A binder for this site on an NAD(P)-dependent oxidoreductase from Pseudomonadota faced a mixed chemical problem. Helices, strands and loops placed hydrophobic side chains, which favor burial, among charged and polar groups, which are costly to bury without a partner.

The target sequence was: MRTIVFLGTGASTYIDVEAAERLGIRVRTVRGYGDRTIAEHAFALILASACHIAKMDRELRRGIWETPVGMELAGKRLGVIGTGGTGREVVKIAAAFGMEVVTWSRSAPPEDLPGTRVSLEELLATSDFVPLHLALNDATRGMLGRSQLEQMRPGAMLINVARAALVDEAALIDRLKSGHIAHAALDVFGQEPLPAGHPLTLLDNVTLTSHAAFKTREAMARLLSDGFDLLREDLRAVSRQST

The starting binder, a nanobody, was: QVQLQESGGGLVQAGGSLRLSCAASGGDSEIYQMAWFRQAPGKAREFAAGINLLLDSTDYEDSVKGRFTISRDNAKNTMYLQMNSLKPEDTAVYYCAALVIEEDRPTGGLGVAVYWGKGTQVTVSS

Co-folded model of the target and the binder:
Amino acid sequence: MRTIVFLGTGASTYIDVEAAERLGIRVRTVRGYGDRTIAEHAFALILASACHIAKMDRELRRGIWETPVGMELAGKRLGVIGTGGTGREVVKIAAAFGMEVVTWSRSAPPEDLPGTRVSLEELLATSDFVPLHLALNDATRGMLGRSQLEQMRPGAMLINVARAALVDEAALIDRLKSGHIAHAALDVFGQEPLPAGHPLTLLDNVTLTSHAAFKTREAMARLLSDGFDLLREDLRAVSRQST
Amino acid sequence: QVQLQESGGGLVQAGGSLRLSCAASGGDSEIYQMAWFRQAPGKAREFAAGINLLLDSTDYEDSVKGRFTISRDNAKNTMYLQMNSLKPEDTAVYYCAALVIEEDRPTGGLGVAVYWGKGTQVTVSS
Repeated sequence: MRTIVFLGTGASTYIDVEAAERLGIRVRTVRGYGDRTIAEHAFALILASACHIAKMDRELRRGIWETPVGMELAGKRLGVIGTGGTGREVVKIAAAFGMEVVTWSRSAPPEDLPGTRVSLEELLATSDFVPLHLALNDATRGMLGRSQLEQMRPGAMLINVARAALVDEAALIDRLKSGHIAHAALDVFGQEPLPAGHPLTLLDNVTLTSHAAFKTREAMARLLSDGFDLLREDLRAVSRQST
Repeated sequence: QVQLQESGGGLVQAGGSLRLSCAASGGDSEIYQMAWFRQAPGKAREFAAGINLLLDSTDYEDSVKGRFTISRDNAKNTMYLQMNSLKPEDTAVYYCAALVIEEDRPTGGLGVAVYWGKGTQVTVSS
């Protein structure tokens, strides 16, 4: 009896497809199931960073009462790097917050997507918030290196809910320590689980979540439903072959 | 590793009823969806009825709607298929399937694994 395994976005990134097929394990991919969930998590991180929510929560548990000055999203520029499924959802949410949206992508974005496509240099130089929504490949690995992070406007915030390897982590830590990047909100890391004592956990100007951006009841339900549809499709194909 | 055991199959006259059971055991993964599939002689395995345990929703293949009812006993981790008004074309081996979300922590990805039972024969005579 065949075992069918359905994986989320980027199955070839996570497993050895050839090895799985040699073991009689069929591998299929499901896309888009988490686009809205991840976009909402990106905004949770943006708001938590803008309003110092994680910092106040940590300090209150230690008996420290401080009331830091936060930042409104309205009127701020959101520089969205990547306009695939998740990036498009982020752009839609940003419009509801009254943000000014610019985008960068290698391919032309959908014509109906709000915002203005700009160069990566202009995006980095002018954006208050920079969320990443790109797939990891040879062209995108390390695309935010030391030079690109230095191009970010002073006081900008970086949000990464995509893949850690899009950013040079050592360079990011240096820019956070210097204060050039005001804040980073990170759901993904070069090593997961994040080791105890990791430099990112020692910084006050970071907001951290544990690779949870994809994980909601709704995203899991869609993943299961889409996987189930693929299973039924595969079984119908076998029927035509056997008949 | 999730293990599935079907029971309740047998021989019944057209118009009769049967109740199938699928007990799930073993493995630490949460089961998020269960379904019955059936396979008639010389045909491929096809969907009959399913239950989504995250949304508490059910779904049925058109040819069994109104005749089959899928349900679950949460305390026993057991799924049931009540089959009424049975027809000769319902004759098949009925397989229980469980869909489990599995997390690969090193990669941070999610996958769906499908586990199958051994099947139980249902034969409906004219």

Residues were numbered sequentially along each chain, not by an antibody scheme. All structures were computed, and the effect of each swap was inferred from the predicted interface rather than measured. Each mutant was compared with the parent sequence from which it was made, the best design up to that point.

## Mutant 1: L55G + P106A

With L55G + P106A, predicted affinity was far lower. In the binder, L55 of CDR2 had rested against target A221, while P106 of CDR3 had no consistent partner. The mutant could not be placed reliably. Glycine removed a hydrophobic side chain, and both swaps may have loosened their loops, but their effects could not be separated.

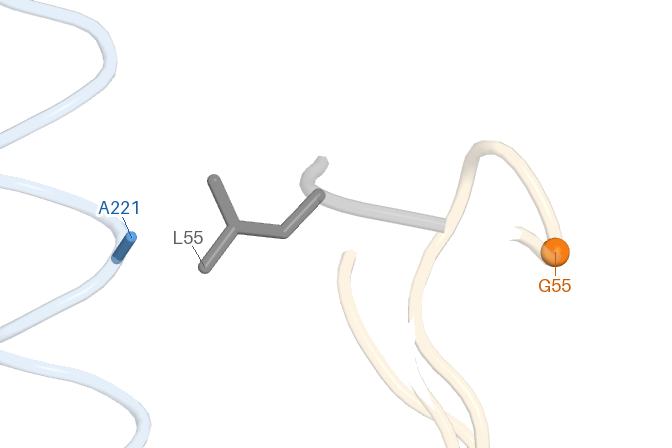
L55G beside target A221, with the mutant laid onto the earlier pose, the old side chain in gray, the new in orange and the target in blue. Dashes in these pictures mark polar contacts in a single prediction; the discussion ignores those that don't recur across predictions.

## Mutant 2: G108D + L110D

The swaps G108D + L110D weakened the modelled interaction. Binder G108 had grazed target H211 and F214, and binder L110 had lain against F214 and L223. No dependable pose emerged, but burying aspartate on that hydrophobic surface would plausibly have carried a desolvation cost.

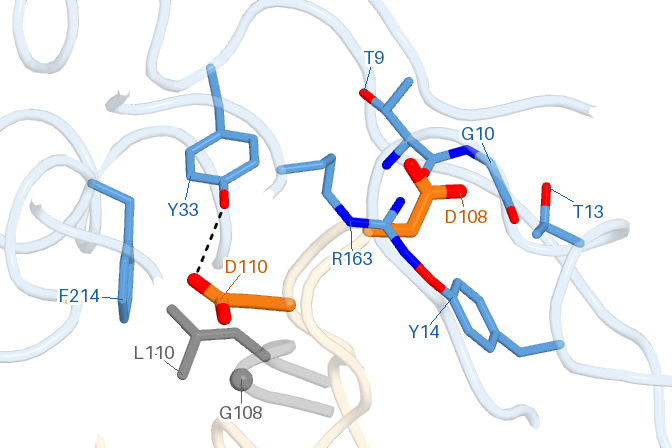
G108D + L110D with target T9, G10, T13, Y14, Y33, R163 and F214.

## Mutant 3: L54Q

L54Q made the nanobody less likely to bind, by the model. The leucine had covered target M220 and A221 and formed a backbone hydrogen bond to R217. Glutamine kept no consistent contact, and binder L55 and F37 lost their contacts with target A221 and R232, respectively. This stretch of helix appeared to prefer a nonpolar partner.

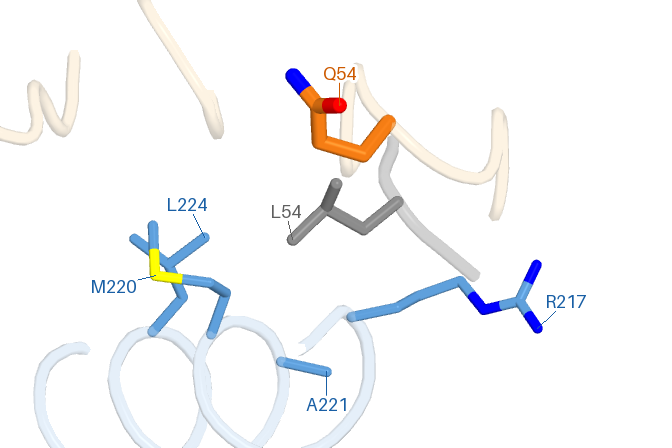
L54Q with target R217, M220, A221 and L224.

## Mutant 4: G111T

Predicted affinity was about the same after G111T. Glycine had brushed target L7, whereas threonine leaned on target V5, and binder F37 lost contact with target R232. Gain and loss may have balanced, and the swap was not kept.

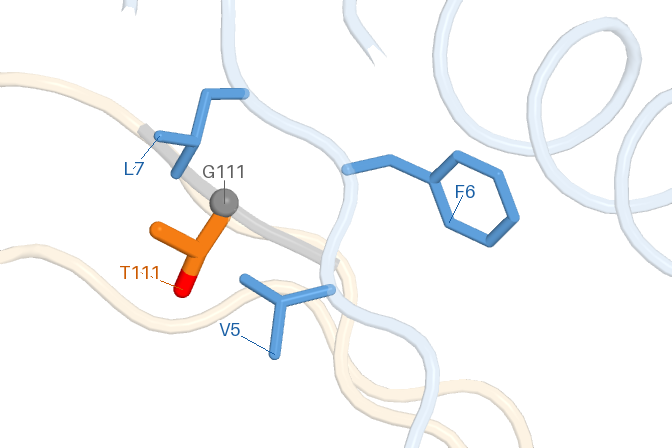
G111T with target V5, F6 and L7.

## Mutant 5: L99I + G109W

The pair L99I + G109W lowered predicted affinity. Isoleucine retained the leucine's contact with target F228, while tryptophan found no lasting partner where glycine had skimmed target Y14. These small contact changes did not explain the decline.

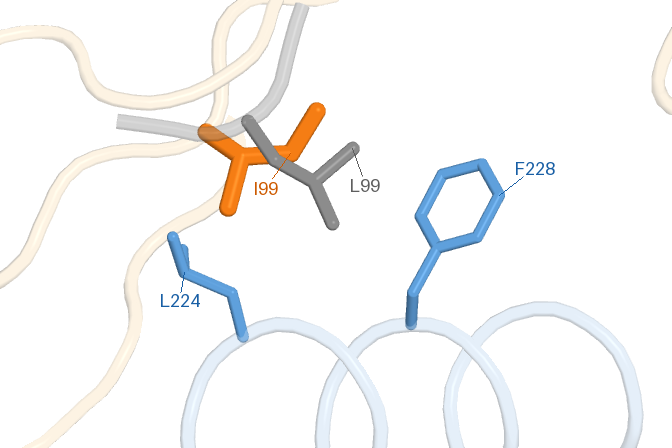
L99I with target L224 and F228.

## Mutant 6: Y32V + V114S

After Y32V + V114S, the modelled interaction became much weaker. Binder Y32 had contacted target L224, and binder V114 had contacted target L231. The mutant's position was uncertain, but both swaps reduced the nonpolar surface available to these helical leucines, a likely source of the loss.

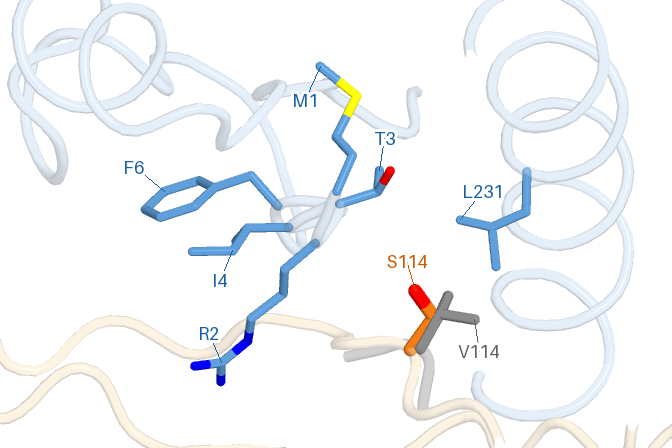
V114S with target M1, R2, T3, I4, F6 and L231.

## Mutant 7: G108L + V112H

The G108L + V112H mutant was far less likely to bind, by the model. Binder V112 had sat against target L223, with binder G108 at the fringe of H211 and F214. Without a reliable pose the cause stayed open: histidine may have been too large or polar for the valine's place, or leucine may have distorted the loop.

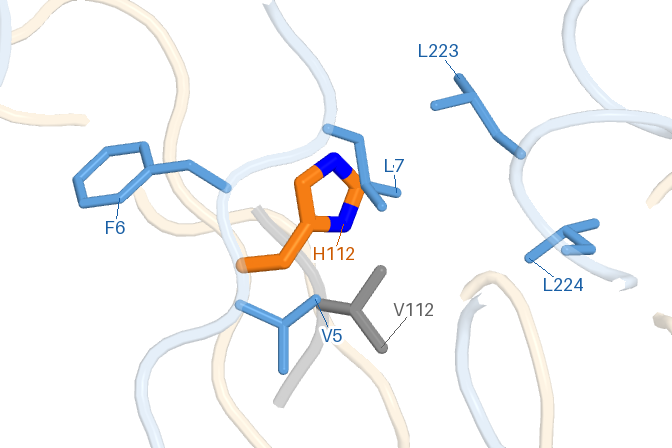
V112H with target V5, F6, L7, L223 and L224.

## Mutant 8: G109I + V114M

Predicted affinity fell with G109I + V114M. Binder G109 had made only glancing contact with target Y14, whereas binder V114 had rested on L231. The mutant had no well-defined pose. Methionine preserved hydrophobicity, so valine's compact shape may have mattered, although G109I could equally have been responsible.

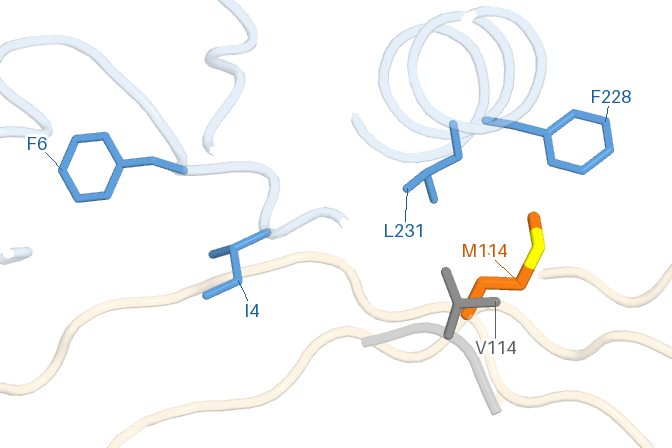
V114M with target I4, F6, F228 and L231.

## Mutant 9: G109E + L110P

The swaps G109E + L110P strengthened the modelled interaction. In place of glycine's faint contact with target Y14, glutamate formed a salt bridge with target R163. Proline kept the leucine's contact with target F214 but not L223. Elsewhere, binder T107 gained a backbone hydrogen bond to R163, binder A44 reached target V238, and binder E103 lost its salt bridge to target K215.

Charge pairing and a stiffer loop may both have helped, though neither was tested alone. This mutant replaced the starting design as the parent sequence.

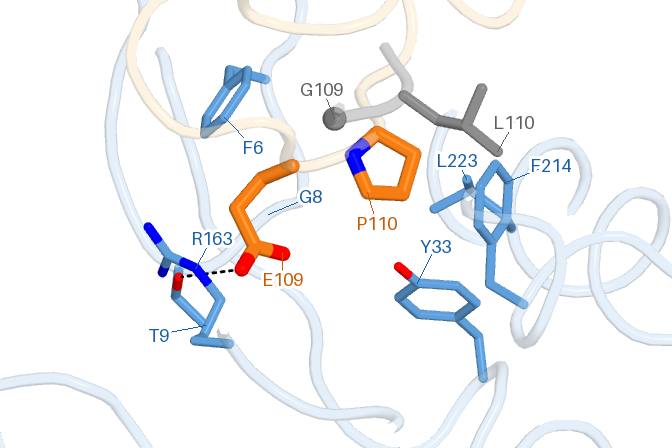
G109E + L110P with target F6, G8, T9, Y33, R163, F214 and L223.

## Mutant 10: A35G + G111V

With A35G + G111V, predicted affinity was higher. Removing the methyl group at binder position 35 left only a light touch on target F228. Valine grazed target I4, L7 and G8, much as glycine had grazed V5, F6 and L7. Binder Q33 and P110 gained contacts with target L224 and L223, respectively, while binder Y32 and D104 lost theirs with M220 and F6.

The direct contacts did not account for the gain, which may have reflected a resettling of the interface. Both swaps entered the parent sequence.

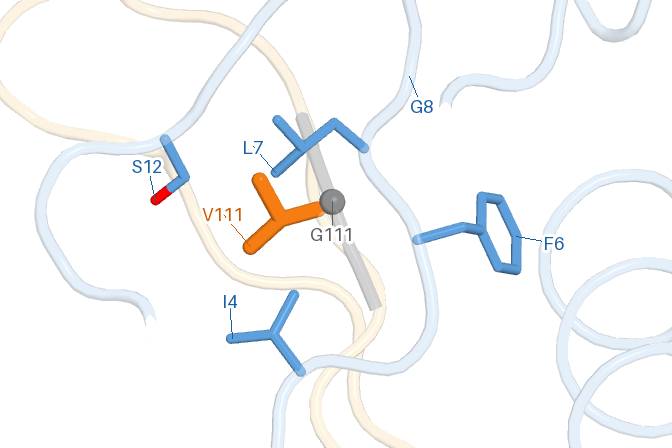
G111V with target I4, F6, L7, G8 and S12.

## Mutant 11: L99W

The modelled interaction grew weaker with L99W. Leucine had contacted target F228, and tryptophan reached L231 as well. However, binder V114 lost L231 and binder F37 lost target R232. The bulky indole probably displaced its neighbors, at a cost not repaid by a contact from binder Y32 to target M220 or a salt bridge from binder E61 to R232.

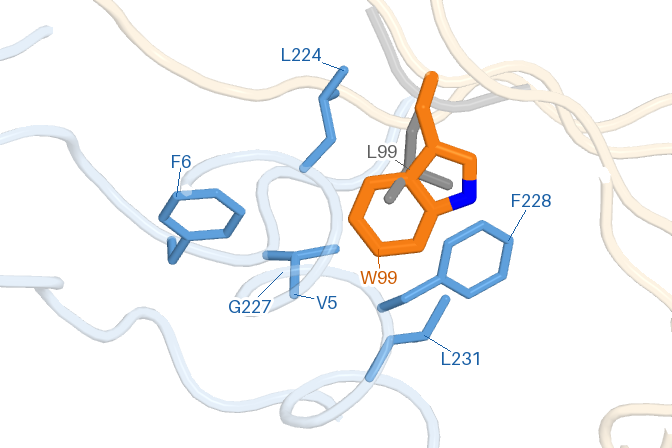
L99W with target V5, F6, L224, G227, F228 and L231.

## Mutant 12: I101N + P110Q

I101N + P110Q lowered predicted affinity sharply. Binder I101 had spanned target M220, L223 and L224, but asparagine held only L223. Binder P110 had met target Y33, F214 and L223, but glutamine held only F214. The whole pose shifted, suggesting that polar amides were poor substitutes on this largely hydrophobic surface.

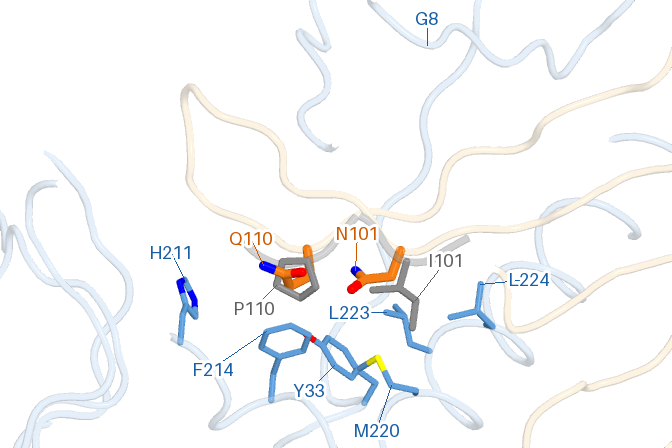
I101N + P110Q with target G8, Y33, H211, F214, M220, L223 and L224.

## Mutant 13: I101T + Y115E

Carrying I101T + Y115E, the nanobody was much less likely to bind, by the model, and had no trustworthy pose. Binder Y115 had lacked a steady partner, unlike I101 with target M220, L223 and L224. Polarity at position 101 was therefore again a plausible cause, although no mutant isolated it.

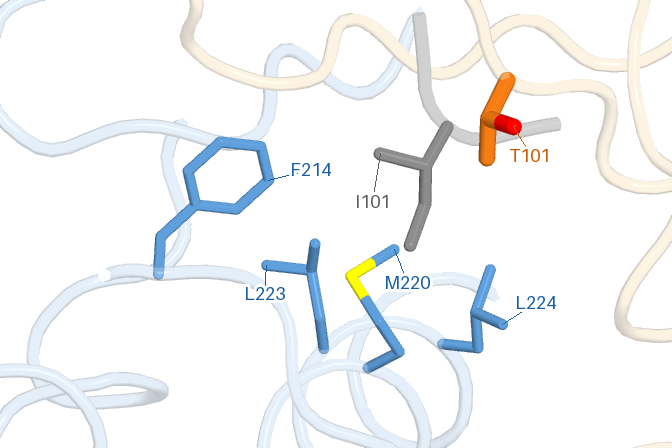
I101T with target F214, M220, L223 and L224.

## Mutant 14: Q33M + A113R

Q33M + A113R left the modelled interaction about as strong as before. Methionine contacted target L224 and F228 as glutamine had, and arginine found no regular partner where alanine had brushed target I4. The pose shifted, giving binder N52 a hydrogen bond to target S225 and bringing binder V111 onto target F6. Binder T107 traded its bond to target R163 for contact with Y14, and binder P110 left target L223. The changes apparently cancelled, and neither swap was kept.

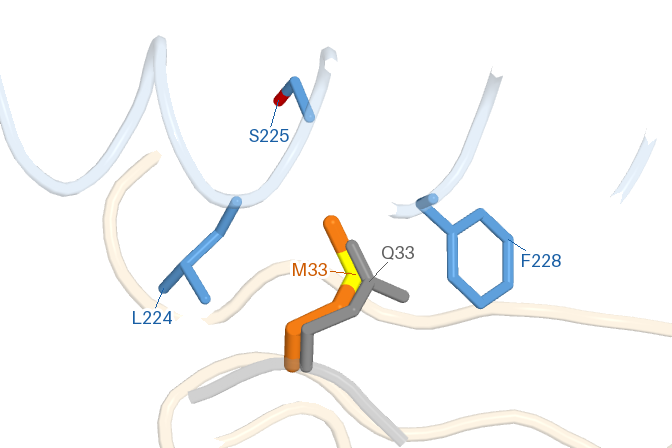
Q33M with target L224, S225 and F228.

## Mutant 15: E103L

Predicted affinity rose with E103L. The glutamate had lain close to target E192, another negative charge, whereas leucine settled against target H211 and F214. This swap probably both relieved repulsion and buried nonpolar surface, and it joined the parent sequence.

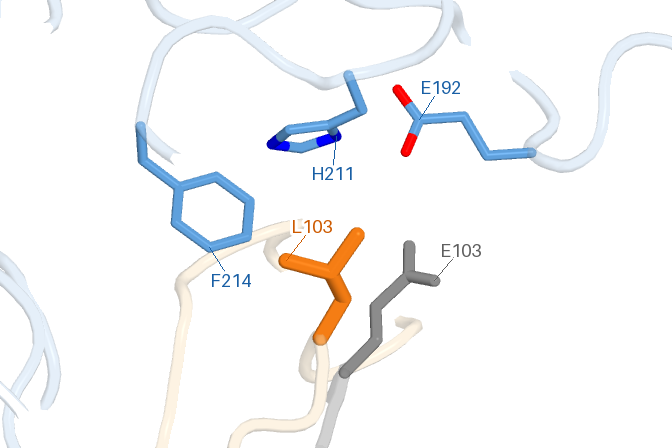
E103L with target E192, H211 and F214.

## Mutant 16: L99F + G108R

The L99F + G108R mutant was about as likely to bind as the parent sequence, by the model. Phenylalanine added target L231 to the existing F228 contact. Glycine's backbone hydrogen bond to target H211 gave way to an arginine that lay against H211 and formed a salt bridge with target E192. Binder W116 gained a hydrogen bond to target T3, while binder Y32 lost target L224. The new contacts brought no clear net benefit, and the swaps were set aside.

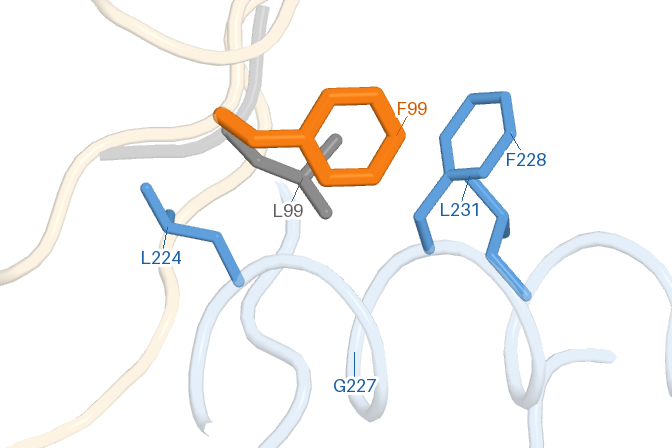
L99F with target L224, G227, F228 and L231.

## The final design and the target's preferences

The best design was mutant 15, which carried A35G + E103L + G109E + L110P + G111V. Its interface was confidently modelled, and its predicted affinity was far higher than that of the starting nanobody.

Its sequence was: QVQLQESGGGLVQAGGSLRLSCAASGGDSEIYQMGWFRQAPGKAREFAAGINLLLDSTDYEDSVKGRFTISRDNAKNTMYLQMNSLKPEDTAVYYCAALVIELDRPTGEPVVAVYWGKGTQVTVSS

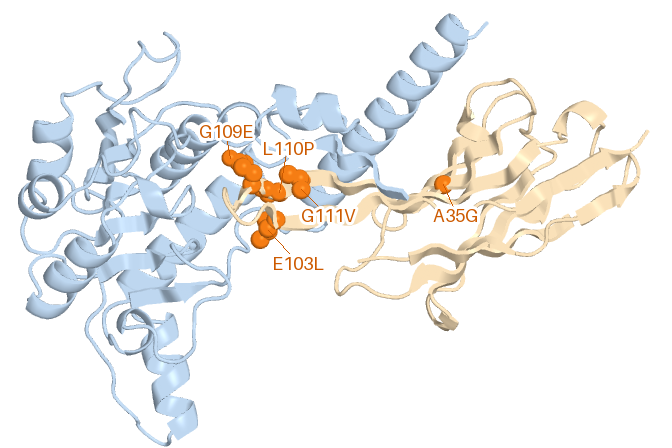
The final complex, with the target in pale blue, the binder in pale orange and side chains that differ from the start as orange spheres.

The predictions favored broad hydrophobic cover of the target's helical face from M220 to L235. Binder L54, L55, L99, I101, V112 and V114 supplied aliphatic side chains, supported by aromatic Y32 and framework F37, F47 and W116. Binder V112, V114 and W116 also paired backbone to backbone with target V5, T3 and M1. At the target's loops, the preferred binder had leucine at 103 against H211 and F214, and glutamate at 109 together with proline at 110, facing R163 and F214.

The predictions disfavored glutamine at binder position 54, the bulk of tryptophan at 99, and a negative charge at 103 beside target E192. Paired swaps also argued, less directly, against polar side chains at binder positions 101, 110, 112 and 114. Overall, the model favored nonpolar side chains of fitting size on the hydrophobic surface, with charges placed where the target offered an opposite one.